Target, a lipocalin-like domain-containing protein from Allomuricauda: MKKISWALALLIMVTFAACSSDDGPASQNRNMKYELTGNYSGEITVIYSDEGGNQQIAETSSLPWSKSVTIDGDVPVVVLGVGNSVTNPGNEGETTVLKIYSGKRVVEESSVTAISDGYMNFSITYEFD

Starting design, an 80-residue minibinder: QKKKYKDIGPYFQFYEDKNGNIVYVLLGPGGEPLKPEKFTDENFEEVLDEYIPKEDKKFRKKMREMFKQNKKKYKKRRKR

This is the structural model for those sequences.
């Protein structure tokens, strides 16, 4: 019969290509930086999102630590997490401060305080619009 | 001598869903998402039972303490 709604579909798409709510394509800077600061004295296992949104693992025995990543446009969320090592933990009461930057702007920030045996386990996330 | 459950996980990822519920995703020792992929307060003890031996009472207690601290901090951040 008649499946001639192509013109209607095209017309709708053309009109909503001028949609005002979606005409801000560069509102989010995807040049990200993950940063750890604080006084935690042990080895830290760091989990962070790579450019494709896959989680990567790094290890550091010293603060500050940072990693810059440009996040692909189809990735909806990034993660930054920390945990202590079993073999070289820090001390109770020590802190690790986590930051996620979008360009120069801090978009997420928080901290974790180690408990007994220097145990810490914490993460933050940032969701793109 | 495998202490993998203590090395890097589970990690707590917290966020607020569209209904205002605080949910979390936990990551295992290798950075893999644990099942279920999204947890609530009701599911936390199932994670302990599944991934941490019941005889390791000290580690389970540390996990509960860290979870409580993290949840309180996350609620504080989201109410800004």
């Amino acid at each position: 019969m008649k499946k001639i709604s192509w013109a209607l579909a095209l017309l709708i798409m053309v009109t909503f290509a001028a949609c005002s709510s979606d005409d801000g394509p560069a509102s989010q800077n995807r040049n990200m930086k993950y940063e750890l600061t604080g006084n935690y004295s042990g080895e830290i296992t760091v989990i962070y999102s790579d450019e494709g949104g896959n989680q990567q693992i790094a290890e550091t025995s010293s603060l500050p630590w940072s990693k810059s990543v440009t996040i692909d446009g189809d990735v909806p969320v990034v993660v930054l997490g920390v945990g202590n090592s079993v073999t070289n933990p820090g001390n109770e009461g020590e802190t690790t401060v986590l930051k996620i930057y979008s360009g120069k702007r801090v978009v997420e920030e928080s901290s974790v305080t180690a408990i007994s045996d220097g145990y810490m386990n914490f993460s933050i996330t940032y969701e793109f619009d | 001598q495998k202490k993998k459950y203590k090395d890097i996980g589970p990690y707590f990822q917290f966020y607020e869903d569209k209904n205002g519920n605080i949910v979390y995703v936990l990551l295992g020792p290798g950075g893999e998402p644990l099942k279920p992929e999204k947890f609530t307060d009701e599911n936390f003890e199932e994670v302990l039972d599944e991934y941490i031996p019941k005889e390791d009472k000290k580690f389970r207690k540390k996990m509960r303490e860290m979870f409580k601290q993290n949840k309180k901090k996350y609620k504080k951040r989201r109410k800004r």

The site centres on the target's strands from Glu108 to Thr125, which the binder meets with its first strand, the preceding loop and its second helix. All structures and binding effects here, however believable, are computed rather than measured.

## Asp7Ile and Met66Asn

The binder's Asp7 grazes target Val86, while Met66 nestles against Val112, Ile115 and Tyr119 to Asn121. Does Asp7Ile with Met66Asn improve predicted binding?

No, it is a predicted regression, with no reliable pose. Short, polar asparagine may suit this largely nonpolar patch poorly, though either substitution could be responsible.

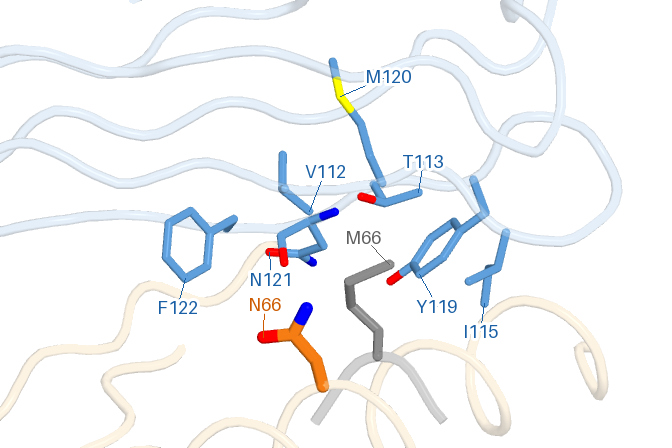
Met66Asn by target Val112, Ile115 and Tyr119, with the old side chain gray, the new orange and the target blue. These views use one predicted model apiece and draw its polar contacts as dashes; the discussion ignores those that don't recur across predictions.

## Phe12Val and Glu65Val

The binder's Phe12 rests on target Asn121 and makes a backbone hydrogen bond to Ser123; Glu65 lies against Ile115. What should Phe12Val with Glu65Val do to binding?

Probably nothing, the prediction says. The binder shifts, losing hydrogen bonds from Pro10 and Gln69, but Val12's backbone bonds to Asn121 and Val65 still meets Ile115. Valine suits strands, which may help at position 12.

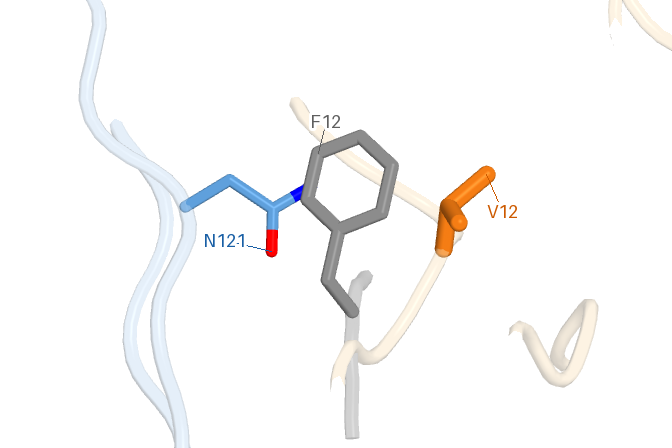
Phe12Val beside target Asn121.

## Lys3Phe and Ile8Met

In the binder's opening loop, Lys3 has no lasting target contact and Ile8 brushes Thr45 and Ile57. Does predicted binding survive Lys3Phe and Ile8Met intact?

Yes, and it is predicted to improve, making this the current lead. Neither new residue holds the target, so the benefit seems indirect. In a shifted pose, Gly9 replaces Pro10 in bonding to Asn121, and Tyr74 meets Phe122 and bonds to Ser123's backbone.

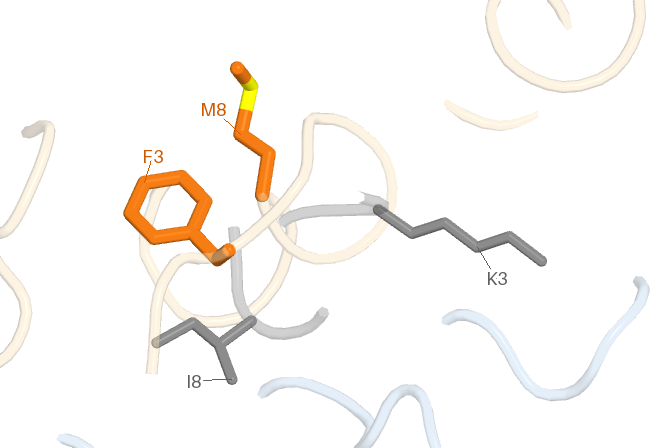
Ile8Met and Lys3Phe, with no target residue close enough to draw.

## Gln13Gly and Tyr15Asn

On the binder's first strand, Gln13 touches target Ile47 and hydrogen-bonds to Asn121; Tyr15 leans on Thr125. Would Gln13Gly with Tyr15Asn bind better or worse than the current lead?

Worse, by prediction. The pose moves, Gly13 only skims Ser123 and Asn15 loses contact. Both substitutions trim interacting side chains, and glycine may also loosen the strand.

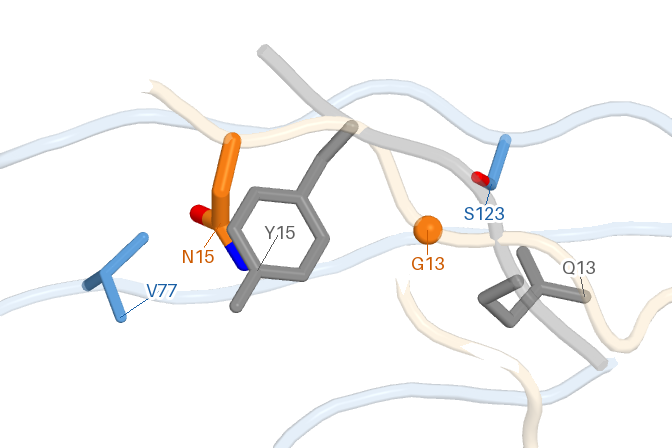
Gln13Gly and Tyr15Asn near target Val77 and Ser123.

## Phe12Lys

The binder's Phe12 now makes a backbone hydrogen bond to target Asn121. Would Phe12Lys hurt binding?

Yes, it is predicted to hurt badly, and no dependable pose emerges. Lysine keeps the same backbone atoms, and valine was tolerated earlier, so a long, charged side chain at this strand contact is the likely trouble.

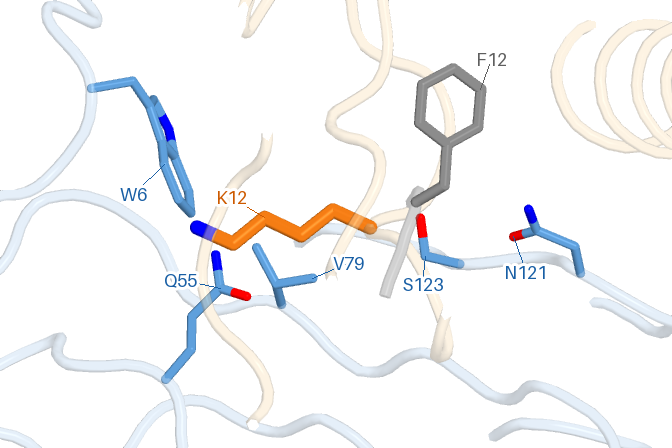
Phe12Lys near target Val79, Asn121 and Ser123.

## Pro29Val and Glu65Asp

The binder's loop residue Pro29 stays clear of the target, while Glu65 rests on Ile115. Are Pro29Val and Glu65Asp an improvement?

No, predicted binding is about the same. Val29 grazes Ile47 and Ile57, and Asp65 hardly reaches Ile115. The shift costs Phe14 its bond to Ser123 but brings Lys62 against Asp117. Having accepted valine too, position 65 appears tolerant.

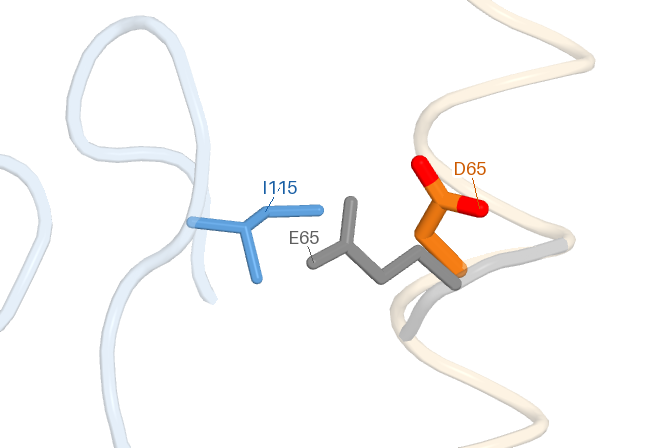
Glu65Asp beside target Ile115.

## Pro10Phe and Gln13Phe

The binder's Pro10 sits against target Thr45, and Gln13 meets Ile47 and Asn121. What would you expect from Pro10Phe with Gln13Phe?

Far weaker predicted binding, with no convincing pose. Phenylalanine cannot supply glutamine's side-chain hydrogen bond, and replacing proline may reshape the loop. Their effects cannot be separated.

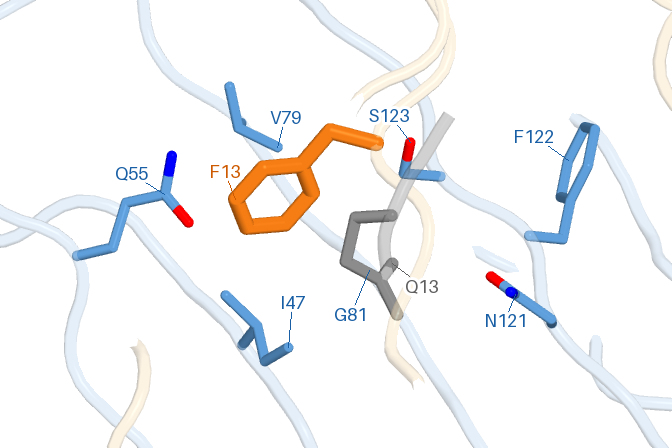
Gln13Phe among target Ile47, Val79 and Asn121.

## Lys62Thr

The binder's helical Lys62 lies along target Ile115, Ser116 and Tyr119 and forms a salt bridge with Asp117. Does binding come through Lys62Thr intact?

No, it is predicted to weaken. Thr62 still touches Ile115 and Tyr119, but Glu65 leaves Ile115. Although Lys58 takes up a salt bridge with Asp117, this apparently cannot replace lysine's combined reach and charge at 62.

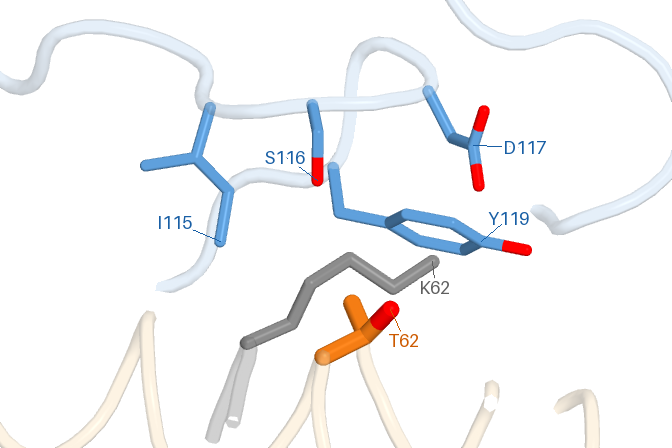
Lys62Thr beside target Ile115, Asp117 and Tyr119.

## Gly9Gln and Arg77Ile

The binder's Gly9 bonds through its backbone to target Asn121, and Arg77 pairs with Glu108. Would Gly9Gln with Arg77Ile fare better or worse?

Much worse in the prediction, which finds no trustworthy pose. Isoleucine cannot form the salt bridge, and glutamine may crowd a loop that relies on glycine's compactness. Either could explain it.

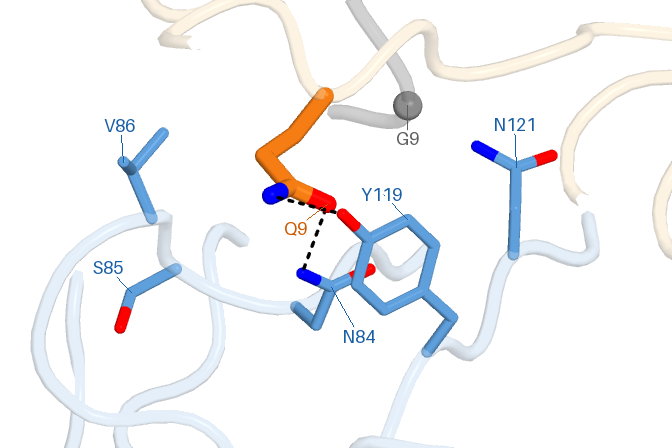
Gly9Gln near target Asn84, Val86 and Asn121.

## Phe12Leu and Arg77Leu

The binder's Phe12 bonds to target Asn121, with Arg77 still paired to Glu108. Would Phe12Leu and Arg77Leu harm binding?

Yes, they are predicted to. In a shifted pose, Leu12 merely brushes Asn121 and Leu77 settles on Ser110. Losing the backbone bond and the salt bridge probably outweighs that new packing.

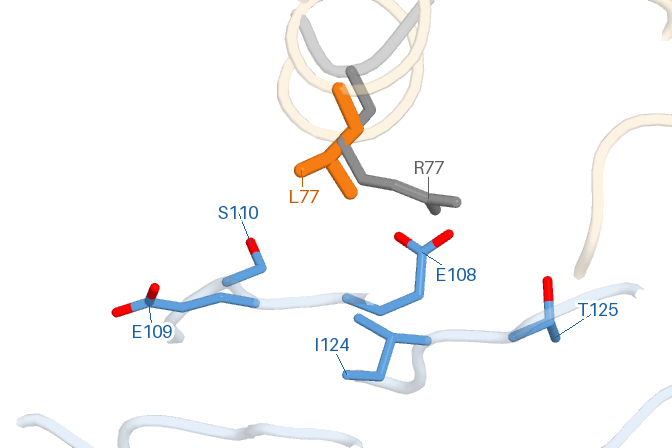
Arg77Leu near target Glu108, Ser110 and Ile124.

## Tyr24Leu and Lys73Thr

Tyr24, on the binder's second strand, has no regular target contact; Lys73 touches target Phe122 and hydrogen-bonds to Ser111's backbone. Do Tyr24Leu and Lys73Thr improve on the current lead?

Yes, a predicted improvement, and both carry forward. Leu24 stays off the target, and Thr73 keeps only the Phe122 contact. The binder resettles, letting Gln13 bond to Phe122's backbone. That closer strand contact may be the benefit, though neither substitution is isolated.

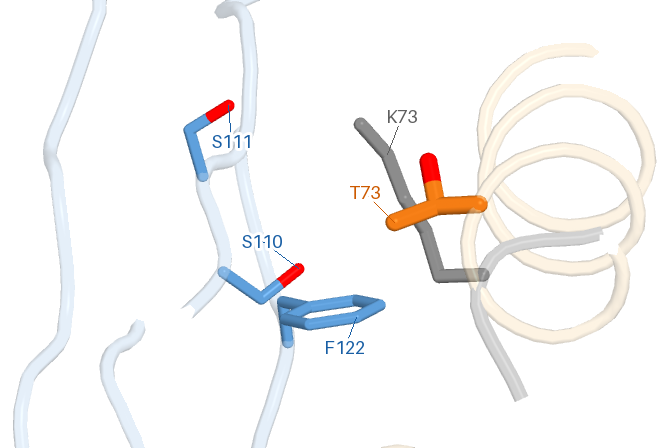
Lys73Thr near target Ser110, Ser111 and Phe122.

## Gln69His

Gln69, in the binder's second helix, hydrogen-bonds to the backbone of target Thr113. What is Gln69His likely to do?

It is predicted to weaken binding. Yet His69 keeps the bond and adds packing against Thr113 and Ile115, while Met8 and Gln13 gain contacts. These changes do not explain the decline.

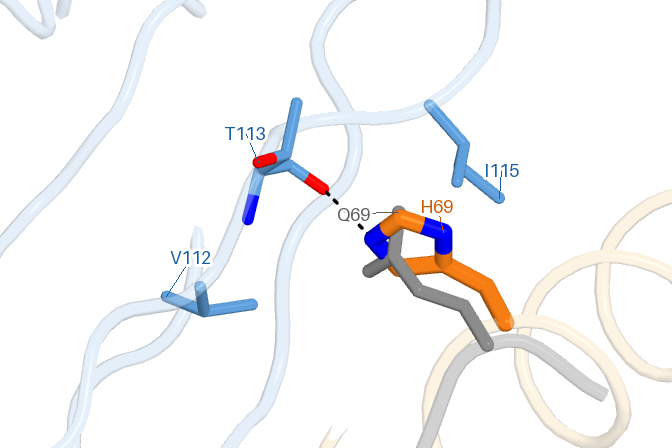
Gln69His beside target Val112, Thr113 and Ile115.

## Gln13Asp and Pro33Phe

The binder's Gln13 now hydrogen-bonds to target Asn121 and the backbones of Val82 and Phe122; Pro33 touches Trp6 and Gln55. Does binding withstand Gln13Asp and Pro33Phe?

No, it weakens in the model. The pose shifts, Phe33 retains only Gln55, and Asp13 loses its hydrogen bonds. Aspartate is shorter and lacks glutamine's hydrogen-donating amide, a plausible cause, although position 33 may contribute.

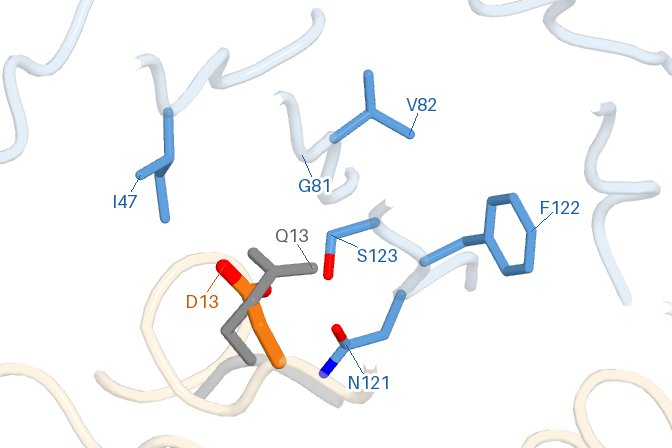
Gln13Asp among target Val82, Asn121 and Phe122.

## Val23Trp and Phe39Val

Neither Val23, on the binder's second strand, nor Phe39, in a loop, keeps contact with the target. Would Val23Trp with Phe39Val bind better or worse?

Better, as computed, and this mutant becomes the current lead. Neither new residue makes steady contact here; elsewhere, Arg77 gains target Ser110 and Asp7 leaves Val86. The contacts offer little explanation, and the effect may lie within the binder's fold.

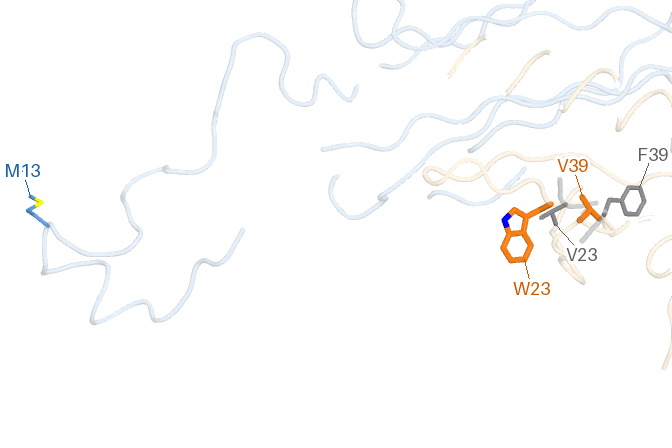
Val23Trp and Phe39Val, with target Met13.

## Phe14Lys and Thr73Trp

The binder's Phe14 makes backbone hydrogen bonds to target Asn121 and Ser123, and Thr73 rests on Phe122. Would Phe14Lys with Thr73Trp hurt?

Yes, severely, according to the prediction. Trp73 spreads over Ser110, Phe122, Ile124 and Thr125, but the binder moves and Lys14 only grazes Thr125. Gln13 and Tyr15 lose hydrogen bonds too. Extra helix packing apparently cannot offset a disrupted strand, whichever substitution disrupts it.

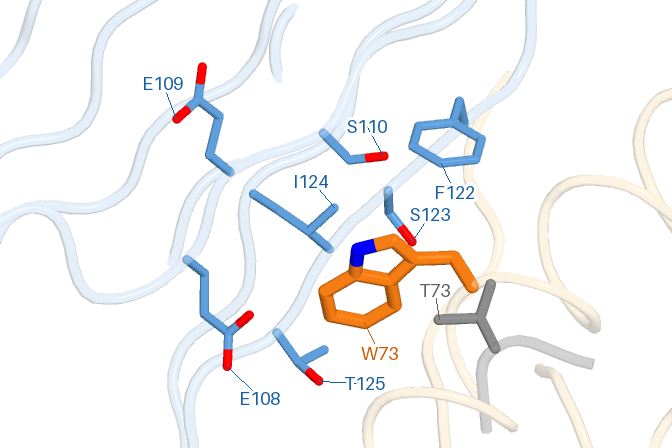
Thr73Trp near target Ser110, Phe122 and Ile124.

## Lys6Leu

Lys6, in the binder's opening loop, has no persistent target contact. Is Lys6Leu an improvement?

Yes, binding is predicted to improve, giving a new current lead. Leu6 also stays off the target, but Phe12 now rests on Asn121 and Glu65 hydrogen-bonds to Ser116. Leucine may steady the loop and so help indirectly.

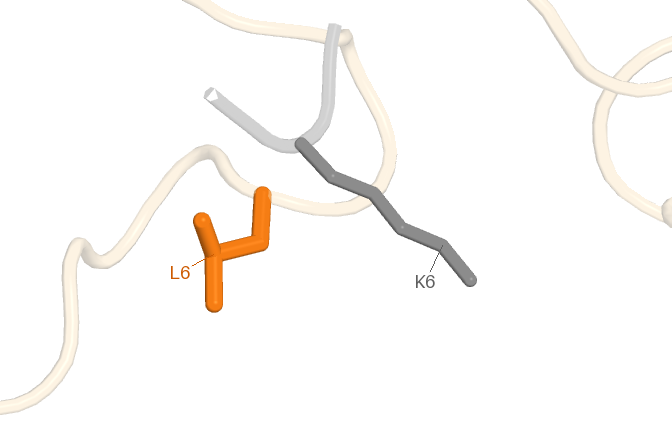
Lys6Leu, with no target residue near enough to show.

## Asp17Glu

Asp17, on the binder's first strand, lightly touches target Ile12. What might Asp17Glu do to binding?

Probably nothing: the prediction is about level, so the current lead stays. Glu17 just skims Ser5, and keeping the same charge at the interface's edge likely changes little.

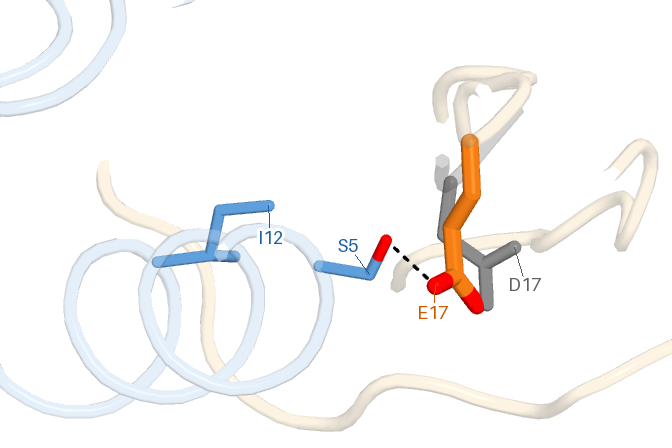
Asp17Glu near target Ser5 and Ile12.

## What the target wants

The best design carries Lys3Phe, Lys6Leu, Ile8Met, Val23Trp, Tyr24Leu, Phe39Val and Lys73Thr. It is predicted to bind far better than the start, with a confidently modelled interface.

Its sequence: QKFKYLDMGPYFQFYEDKNGNIWLVLLGPGGEPLKPEKVTDENFEEVLDEYIPKEDKKFRKKMREMFKQNKKTYKKRRKR

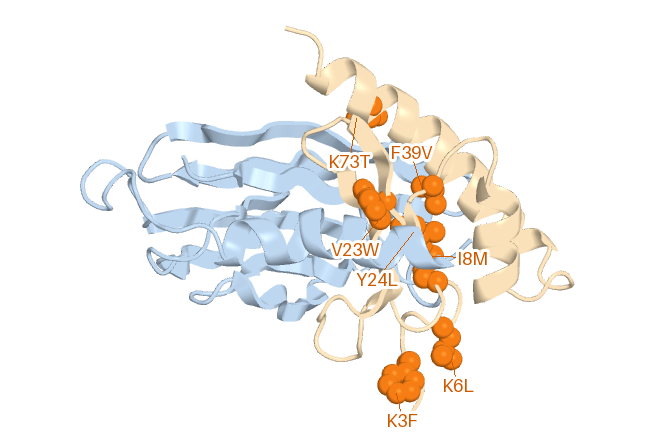
The final complex, with the target pale blue, the binder pale orange and the changed side chains as orange spheres.

The predictions favor a binder strand hydrogen-bonded along target Asn121 to Ser123. It has phenylalanines at 12 and 14, glutamine's long, neutral amide at 13, and Tyr15 against Met13, Gln55 and Val79.

On the binder's helix, they favor long, positive side chains at 62 and 77, facing target Asp117 and Glu108, and nonpolar Met66 against Ile115 and Tyr119. Gln69 bonds to Thr113's backbone, while Asn70, compact Thr73 and aromatic Tyr74 gather around Phe122. Position 65 seems permissive.

The clearest things to avoid are Phe12Lys, Lys62Thr and Gln69His, each unfavorable alone. Paired substitutions also argue, less directly, against replacing Gly9, Gln13, Phe14, Met66 or Arg77. More contact does not guarantee a better prediction, and most retained substitutions lie off the interface, where they may help position the residues that meet the target.